The target was a muconolactone isomerase domain-containing protein from Pseudomonadota: MEFLVRLEFAFPDEETKNAIVAAERDAGNALQEQGVLLRIWRDPGQPANWTLWKAADATEFHTIFSGLPAFPYFRNVRIHPLASHPIDPGHQV

The starting binder was a nanobody, numbered sequentially along its chain: QVQLQESGGGLVQSGGSLRLSCAASRNDSSYILDGWYRQAPGNQRELVASIFPDGSTFYVDSVKGRFTISRDIAENTVYLQMNSLNPEDTAVYYCKGLELEGGKAVQYWGKGTQVTVSS

Predicted structure:
Amino acid sequence: MEFLVRLEFAFPDEETKNAIVAAERDAGNALQEQGVLLRIWRDPGQPANWTLWKAADATEFHTIFSGLPAFPYFRNVRIHPLASHPIDPGHQV
Amino acid sequence: QVQLQESGGGLVQSGGSLRLSCAASRNDSSYILDGWYRQAPGNQRELVASIFPDGSTFYVDSVKGRFTISRDIAENTVYLQMNSLNPEDTAVYYCKGLELEGGKAVQYWGKGTQVTVSS
Repeated sequence: MEFLVRLEFAFPDEETKNAIVAAERDAGNALQEQGVLLRIWRDPGQPANWTLWKAADATEFHTIFSGLPAFPYFRNVRIHPLASHPIDPGHQV
Repeated sequence: QVQLQESGGGLVQSGGSLRLSCAASRNDSSYILDGWYRQAPGNQRELVASIFPDGSTFYVDSVKGRFTISRDIAENTVYLQMNSLNPEDTAVYYCKGLELEGGKAVQYWGKGTQVTVSS
């Protein structure tokens, strides 16, 4: 399955932000290399991003997602599970 | 070490309601309760509902509109209100928590509470 996610970040202070951002970047890069984090976009003009994820189901997705270093600071999280479409069948698992 | 305790399970008739609670043994900012899972006999444990740090929620399709997850931050307690229960909801229900250490989240599970829905 694929999961389309929009989220925002809110860190309480600069010290917390500095401690987490490097780890979050490393985790994101590792997930891209594993084929789990497929795409990421900045939401223009907003303190937000969109991400596209691949996981077997919602349970696997949530286990990975809730393990991210920045998870405690995620805000306005919206998750959209997606099914395959006949026009684009070749990227589904 | 953090301990999670679920409560509120039991036997209920189809169409009935239950409210589950999960409390952590510690109440500090390094620990976050994040959701409910369930496991029926012979199945893998599956996500039911999650609650994010800002209180936003996610529900799997099979429970949308029937279940409501909520959290009391002051009491470090997460709740699952289950309405319109049907026999397919019969399972052991687990809460999950996260402890944050050095930019890494460590996951903890509760002991579970049985929910049985009779026809």

All structures and outcomes here were computed, and none was checked by experiment.

The first variant, F52L, shrank a CDR2 phenylalanine that lay against target H62, F65, F71, V77 and I79. It gave a predicted loss of affinity, so the starting design remained the incumbent, the best so far. The complex could not be modelled reliably, but leucine probably filled this broad, mostly hydrophobic patch less well.

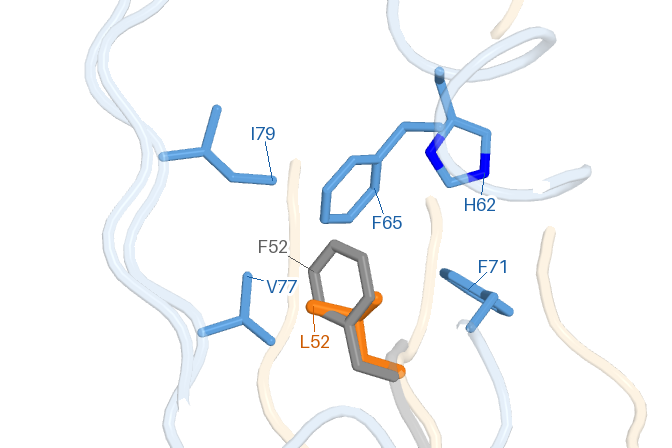
F52L is shown near target H62, F65, F71, V77 and I79, with the old side chain gray, the new one orange and target residues blue. Throughout, dashed lines are the polar contacts of just the one model drawn; some don't hold up in repeat predictions, and the text doesn't count them.

P53M+S56W+G103I replaced a CDR2 proline resting on target F71 and P72, a serine grazing N76 and V77, and a CDR3 glycine grazing I20 and P69. Together the mutations lowered predicted affinity and were dropped. No dependable arrangement emerged, perhaps because the added bulk did not fit.

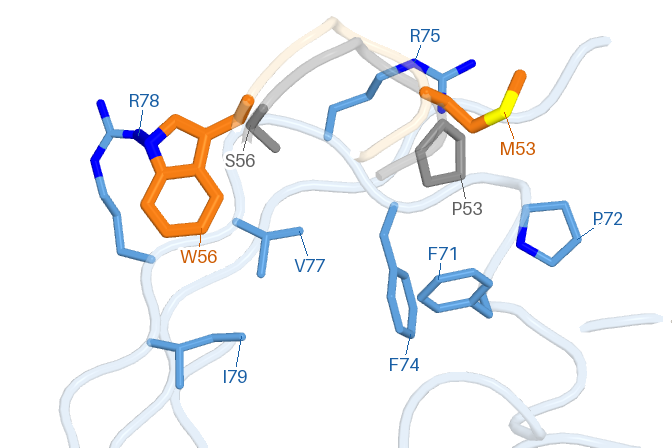
P53M and S56W appear with target F71, P72 and V77.

L98T shortened a CDR3 leucine that contacted target S66 and F71. The computed guess was that it strengthened binding, and it became the incumbent. Threonine only brushed S66, so the contacts did not explain the gain.

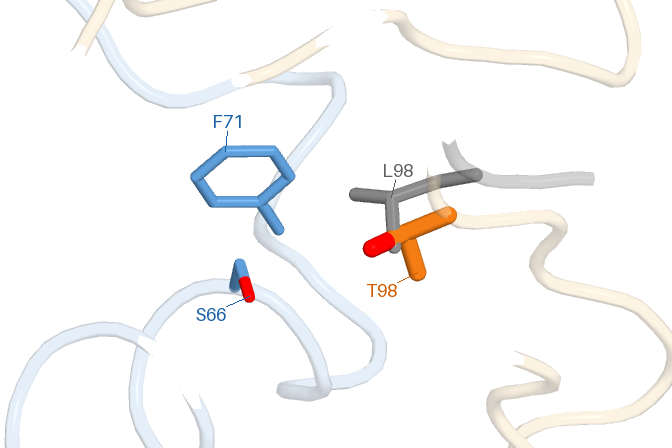
L98T is drawn beside target S66 and F71.

S56N+G103L+Q107H changed a serine skimming target N76 and V77, a glycine skimming A23 and P69, and a CDR3 glutamine hydrogen-bonded to the T63 backbone. Modelled binding moved neither clearly up nor down, and the incumbent stayed. Binder N56 remained peripheral, while L103 met target A23 and H107 met target S66. The new packing may have offset the lost hydrogen bond.

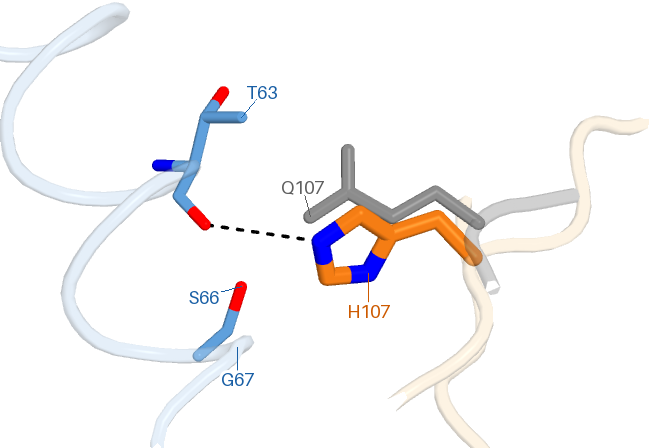
Q107H appears with target T63, S66 and G67.

P53K+S56D+T98E put charges where proline had leaned on target F71 and P72, serine had brushed N76 and V77, and threonine had brushed S66. The prediction called binding much weaker than the incumbent's. Placement was uncertain, but burying charges near the target's F71 ring would plausibly be costly.

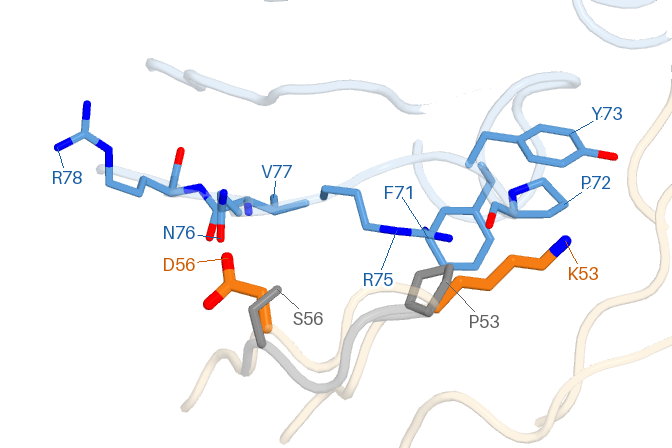
P53K and S56D are overlaid on the earlier design's pose near target F71, P72, N76 and V77.

K96L+G103D replaced a CDR3 lysine hydrogen-bonded to target S66 and the glycine at the edge of A23 and P69. The result was a large predicted loss, with no trustworthy complex. Leucine could not supply lysine's hydrogen bond, though the new aspartate may also have mattered.

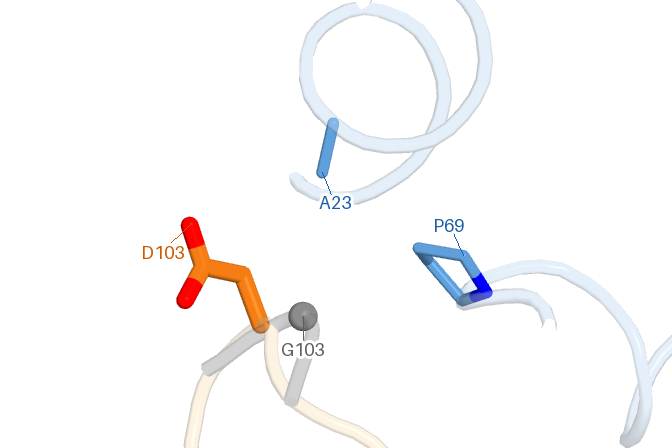
G103D is shown near target A23 and P69.

P53S exchanged the proline against target F71 and P72 for a small polar residue. Its effect on this binder was to lower predicted affinity, and it was not kept. Serine hydrogen-bonded to target R75 and the backbone of P72 and F74, while binder F52 lost its packing against target H62. The new bonds apparently did not repay the lost packing or rigidity in this design.

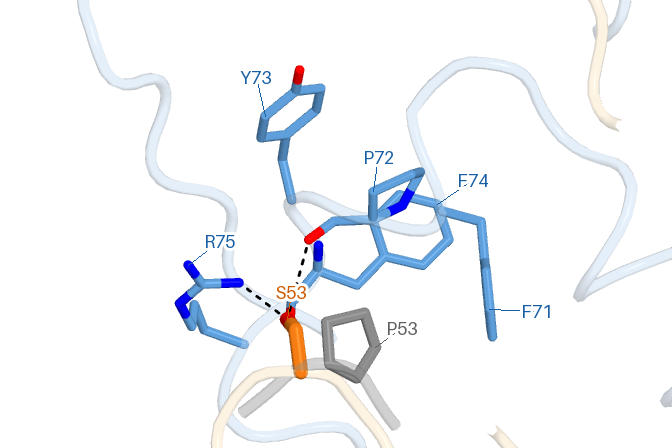
P53S appears with target F71, P72, F74 and R75.

D54V+S56F+F58Y altered CDR2, where aspartate had contacted target R75 and hydrogen-bonded to the N76 backbone, serine had grazed N76 and V77, and phenylalanine had covered I79 and P81. The variant was expected to weaken binding greatly. Without a reliable structure, the loss of aspartate's bond and crowding from larger side chains were both possible causes.

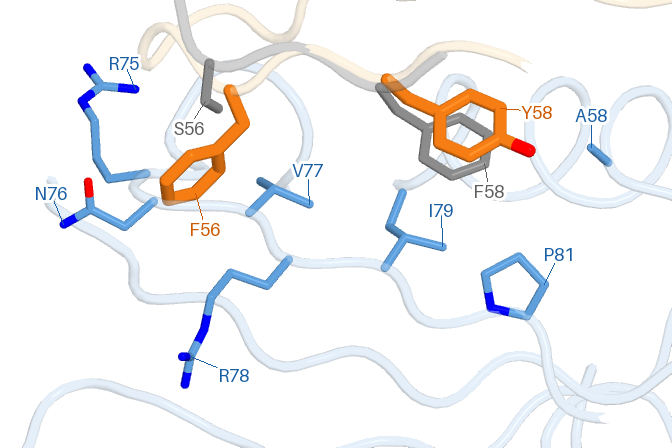
F58Y and S56F are overlaid on the earlier design's pose near target N76, V77, I79 and P81.

D54S+S56Y+A105V changed the same aspartate and serine along target R75 to V77, plus a CDR3 alanine touching G67. Per the model, binding moved sharply downward from the incumbent's. The binder had no well-defined position, and the same suspects applied: a missing aspartate and extra bulk.

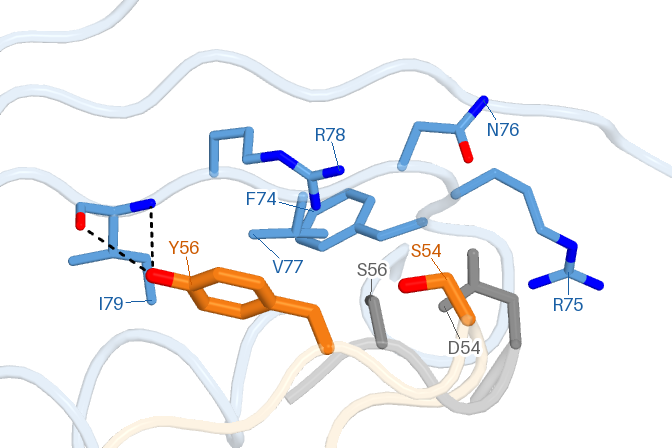
D54S and S56Y are drawn with target R75, N76 and V77.

L100I+A105G reshaped a CDR3 leucine on target P72 and trimmed the alanine on G67. The computed call was improved binding, making this the incumbent. Binder I100 reached both P69 and P72 of the target, and G105 made a backbone-to-backbone hydrogen bond with target G67. Removing the methyl group may have let the chains approach, though neither mutation was tested alone.

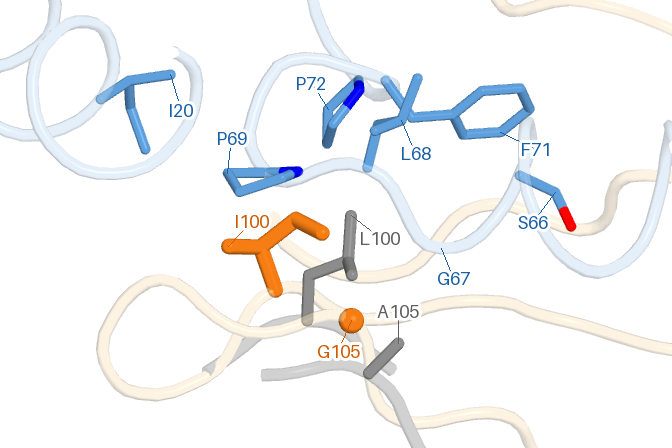
L100I and A105G appear with target G67, P69 and P72.

I32L+P53S changed a CDR1 isoleucine on target P72 and the proline on F71 and P72. The pair brought a predicted affinity gain and was carried forward. Binder L32 settled against target F71, and S53 hydrogen-bonded to the target backbone at P72 and F74. Target H62 gained contact with binder F58 while losing hydrogen bonds to D34 and packing with S50. Since P53S alone had fared worse, leucine may have replaced proline's cover of F71, although CDR3 had also changed in between.

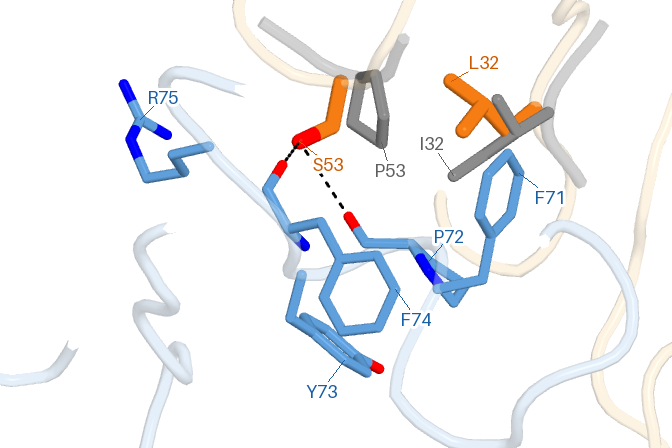
P53S and I32L are shown with target F71, P72 and F74.

Y31L+E99R+Q107H replaced CDR1 and CDR3 residues that lacked lasting target contacts, along with the glutamine hydrogen-bonded to target S66 and the T63 backbone. These mutations raised predicted affinity and joined the incumbent. Binder L31 and R99 still made no persistent contact, whereas H107 lay against target T63 and S66 and hydrogen-bonded to both the side chain and backbone of S66. Histidine offered a plausible explanation, but it was never isolated, and the earlier variant containing it had only tied.

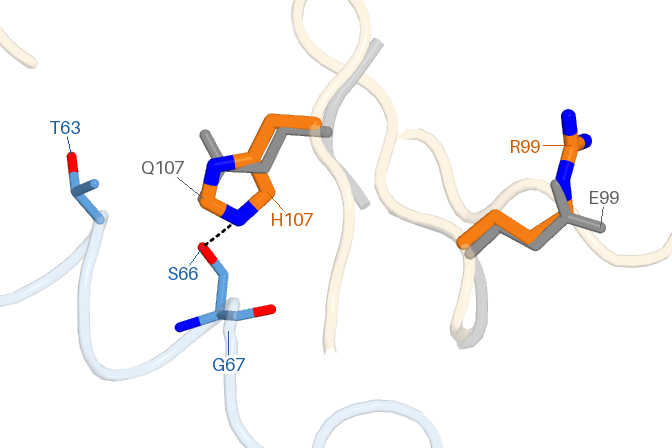
Q107H and E99R appear with target T63, S66 and G67.

F52V shrank the ring then resting on target F65, F71, V77 and I79. The expectation from the model was much weaker binding. Valine kept F71 and V77 but no longer reached F65 or I79, and binder H107 lost its hydrogen bonds to target S66 while gaining one to the T63 backbone. As with leucine, a smaller side chain seemed to underfill the patch.

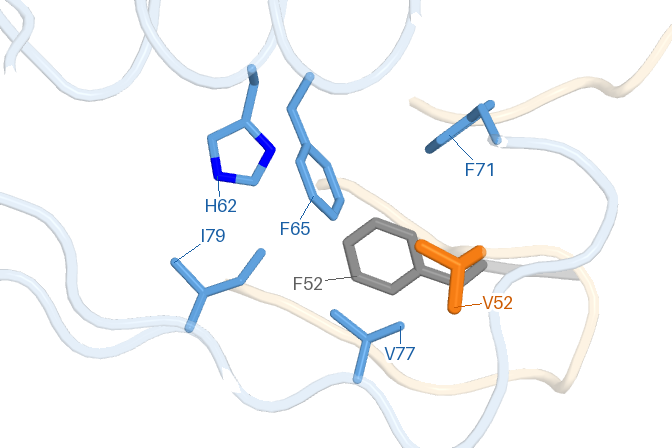
F52V is drawn among target F65, F71, V77 and I79.

G105S added a side chain to the glycine whose backbone bonded to target G67. Relative to the incumbent, modelled binding fell steeply. Serine touched G67 and hydrogen-bonded to the target's L68 backbone, but the original backbone bond disappeared, as did binder H107's packing on target T63. This close approach probably left little room for a side chain.

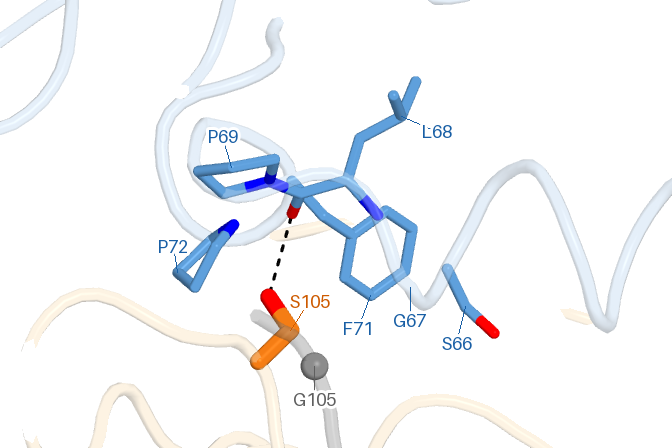
G105S appears beside target G67 and L68.

D34L+G103L replaced a CDR1 aspartate against target F71 and the glycine skimming A23 and P69. Predicted binding was judged far weaker than the incumbent's. Binder L34 contacted target S66 and F71, and L103 contacted A23, but target S66 lost its hydrogen bond with binder K96 and its backbone bond with H107. G103L had earlier been part of a tie, so suspicion fell more on L34 disturbing these polar contacts.

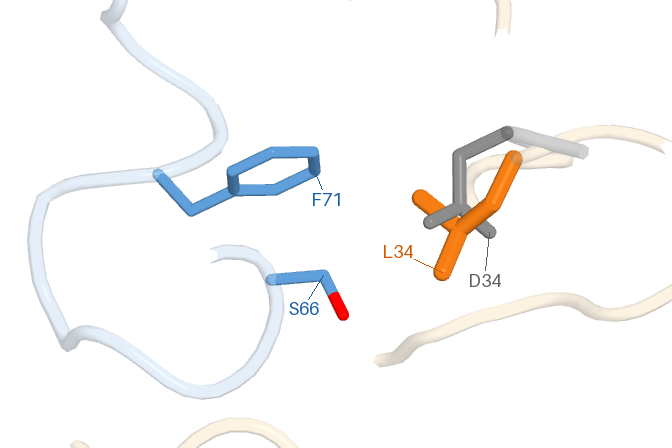
D34L is shown with target S66 and F71.

D54Y+K96N+G103M changed the aspartate engaging target R75 and the N76 backbone, the lysine bonded to S66, and the glycine near A23 and P69. The variant gave a predicted affinity loss and was dropped. Binder Y54 spread over target A10, Y73, F74 and R75 and bonded to the A10 backbone, while M103 touched A23. Binder S56 took over the bond to target N76, but N96 held no stable contact, S53 lost its bond to target F74, and F58 and T98 lost packing on target H62 and F71, respectively. The added contacts apparently could not compensate.

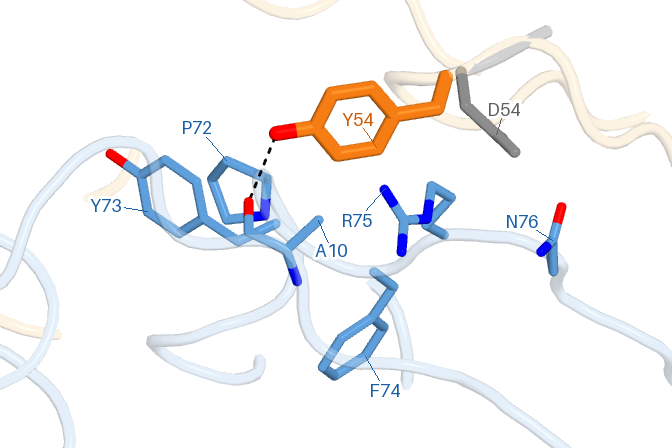
D54Y appears with target A10, Y73, F74 and R75.

The best design, predicted to bind far better than the start and modelled with a confident interface, carried Y31L+I32L+P53S+L98T+E99R+L100I+A105G+Q107H: QVQLQESGGGLVQSGGSLRLSCAASRNDSSLLLDGWYRQAPGNQRELVASIFSDGSTFYVDSVKGRFTISRDIAENTVYLQMNSLNPEDTAVYYCKGTRIEGGKGVHYWGKGTQVTVSS

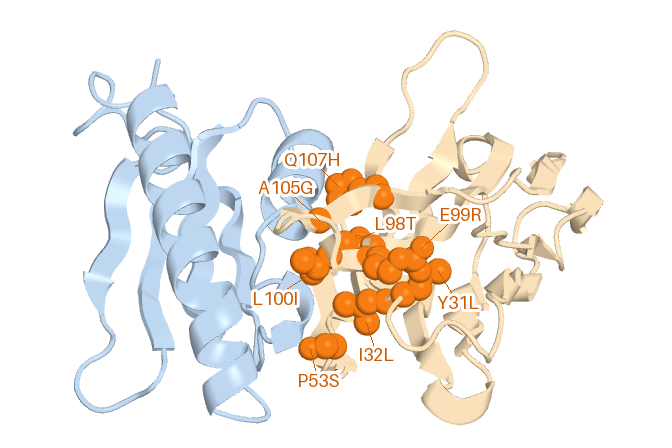
The whole final complex shows the target in pale blue and the binder in pale orange, with side chains that differ from the start as orange spheres.

Overall, the predictions favored a large aromatic residue at binder position 52, covering target F65, F71, V77 and I79. Hydrophobic neighbors extended that cover: L32 on target F71, I100 on P69 and P72, and F58 on H62, I79 and P81. The binder's framework residues Y37 and L47 rested on target T59 but were never varied.

The favored polar contacts came from binder K96 and H107 at target S66, and from S53 and D54 along the target backbone between P72 and N76, although S53 featured in a gain only alongside L32. Glycine was preferred at binder position 105, and threonine over leucine at 98. The predictions argued against shrinking F52 or giving G105 a side chain and, less certainly because the mutations came in groups, against bulky rings at 56, new charges at 53 and 98, and replacing D34, D54 or K96.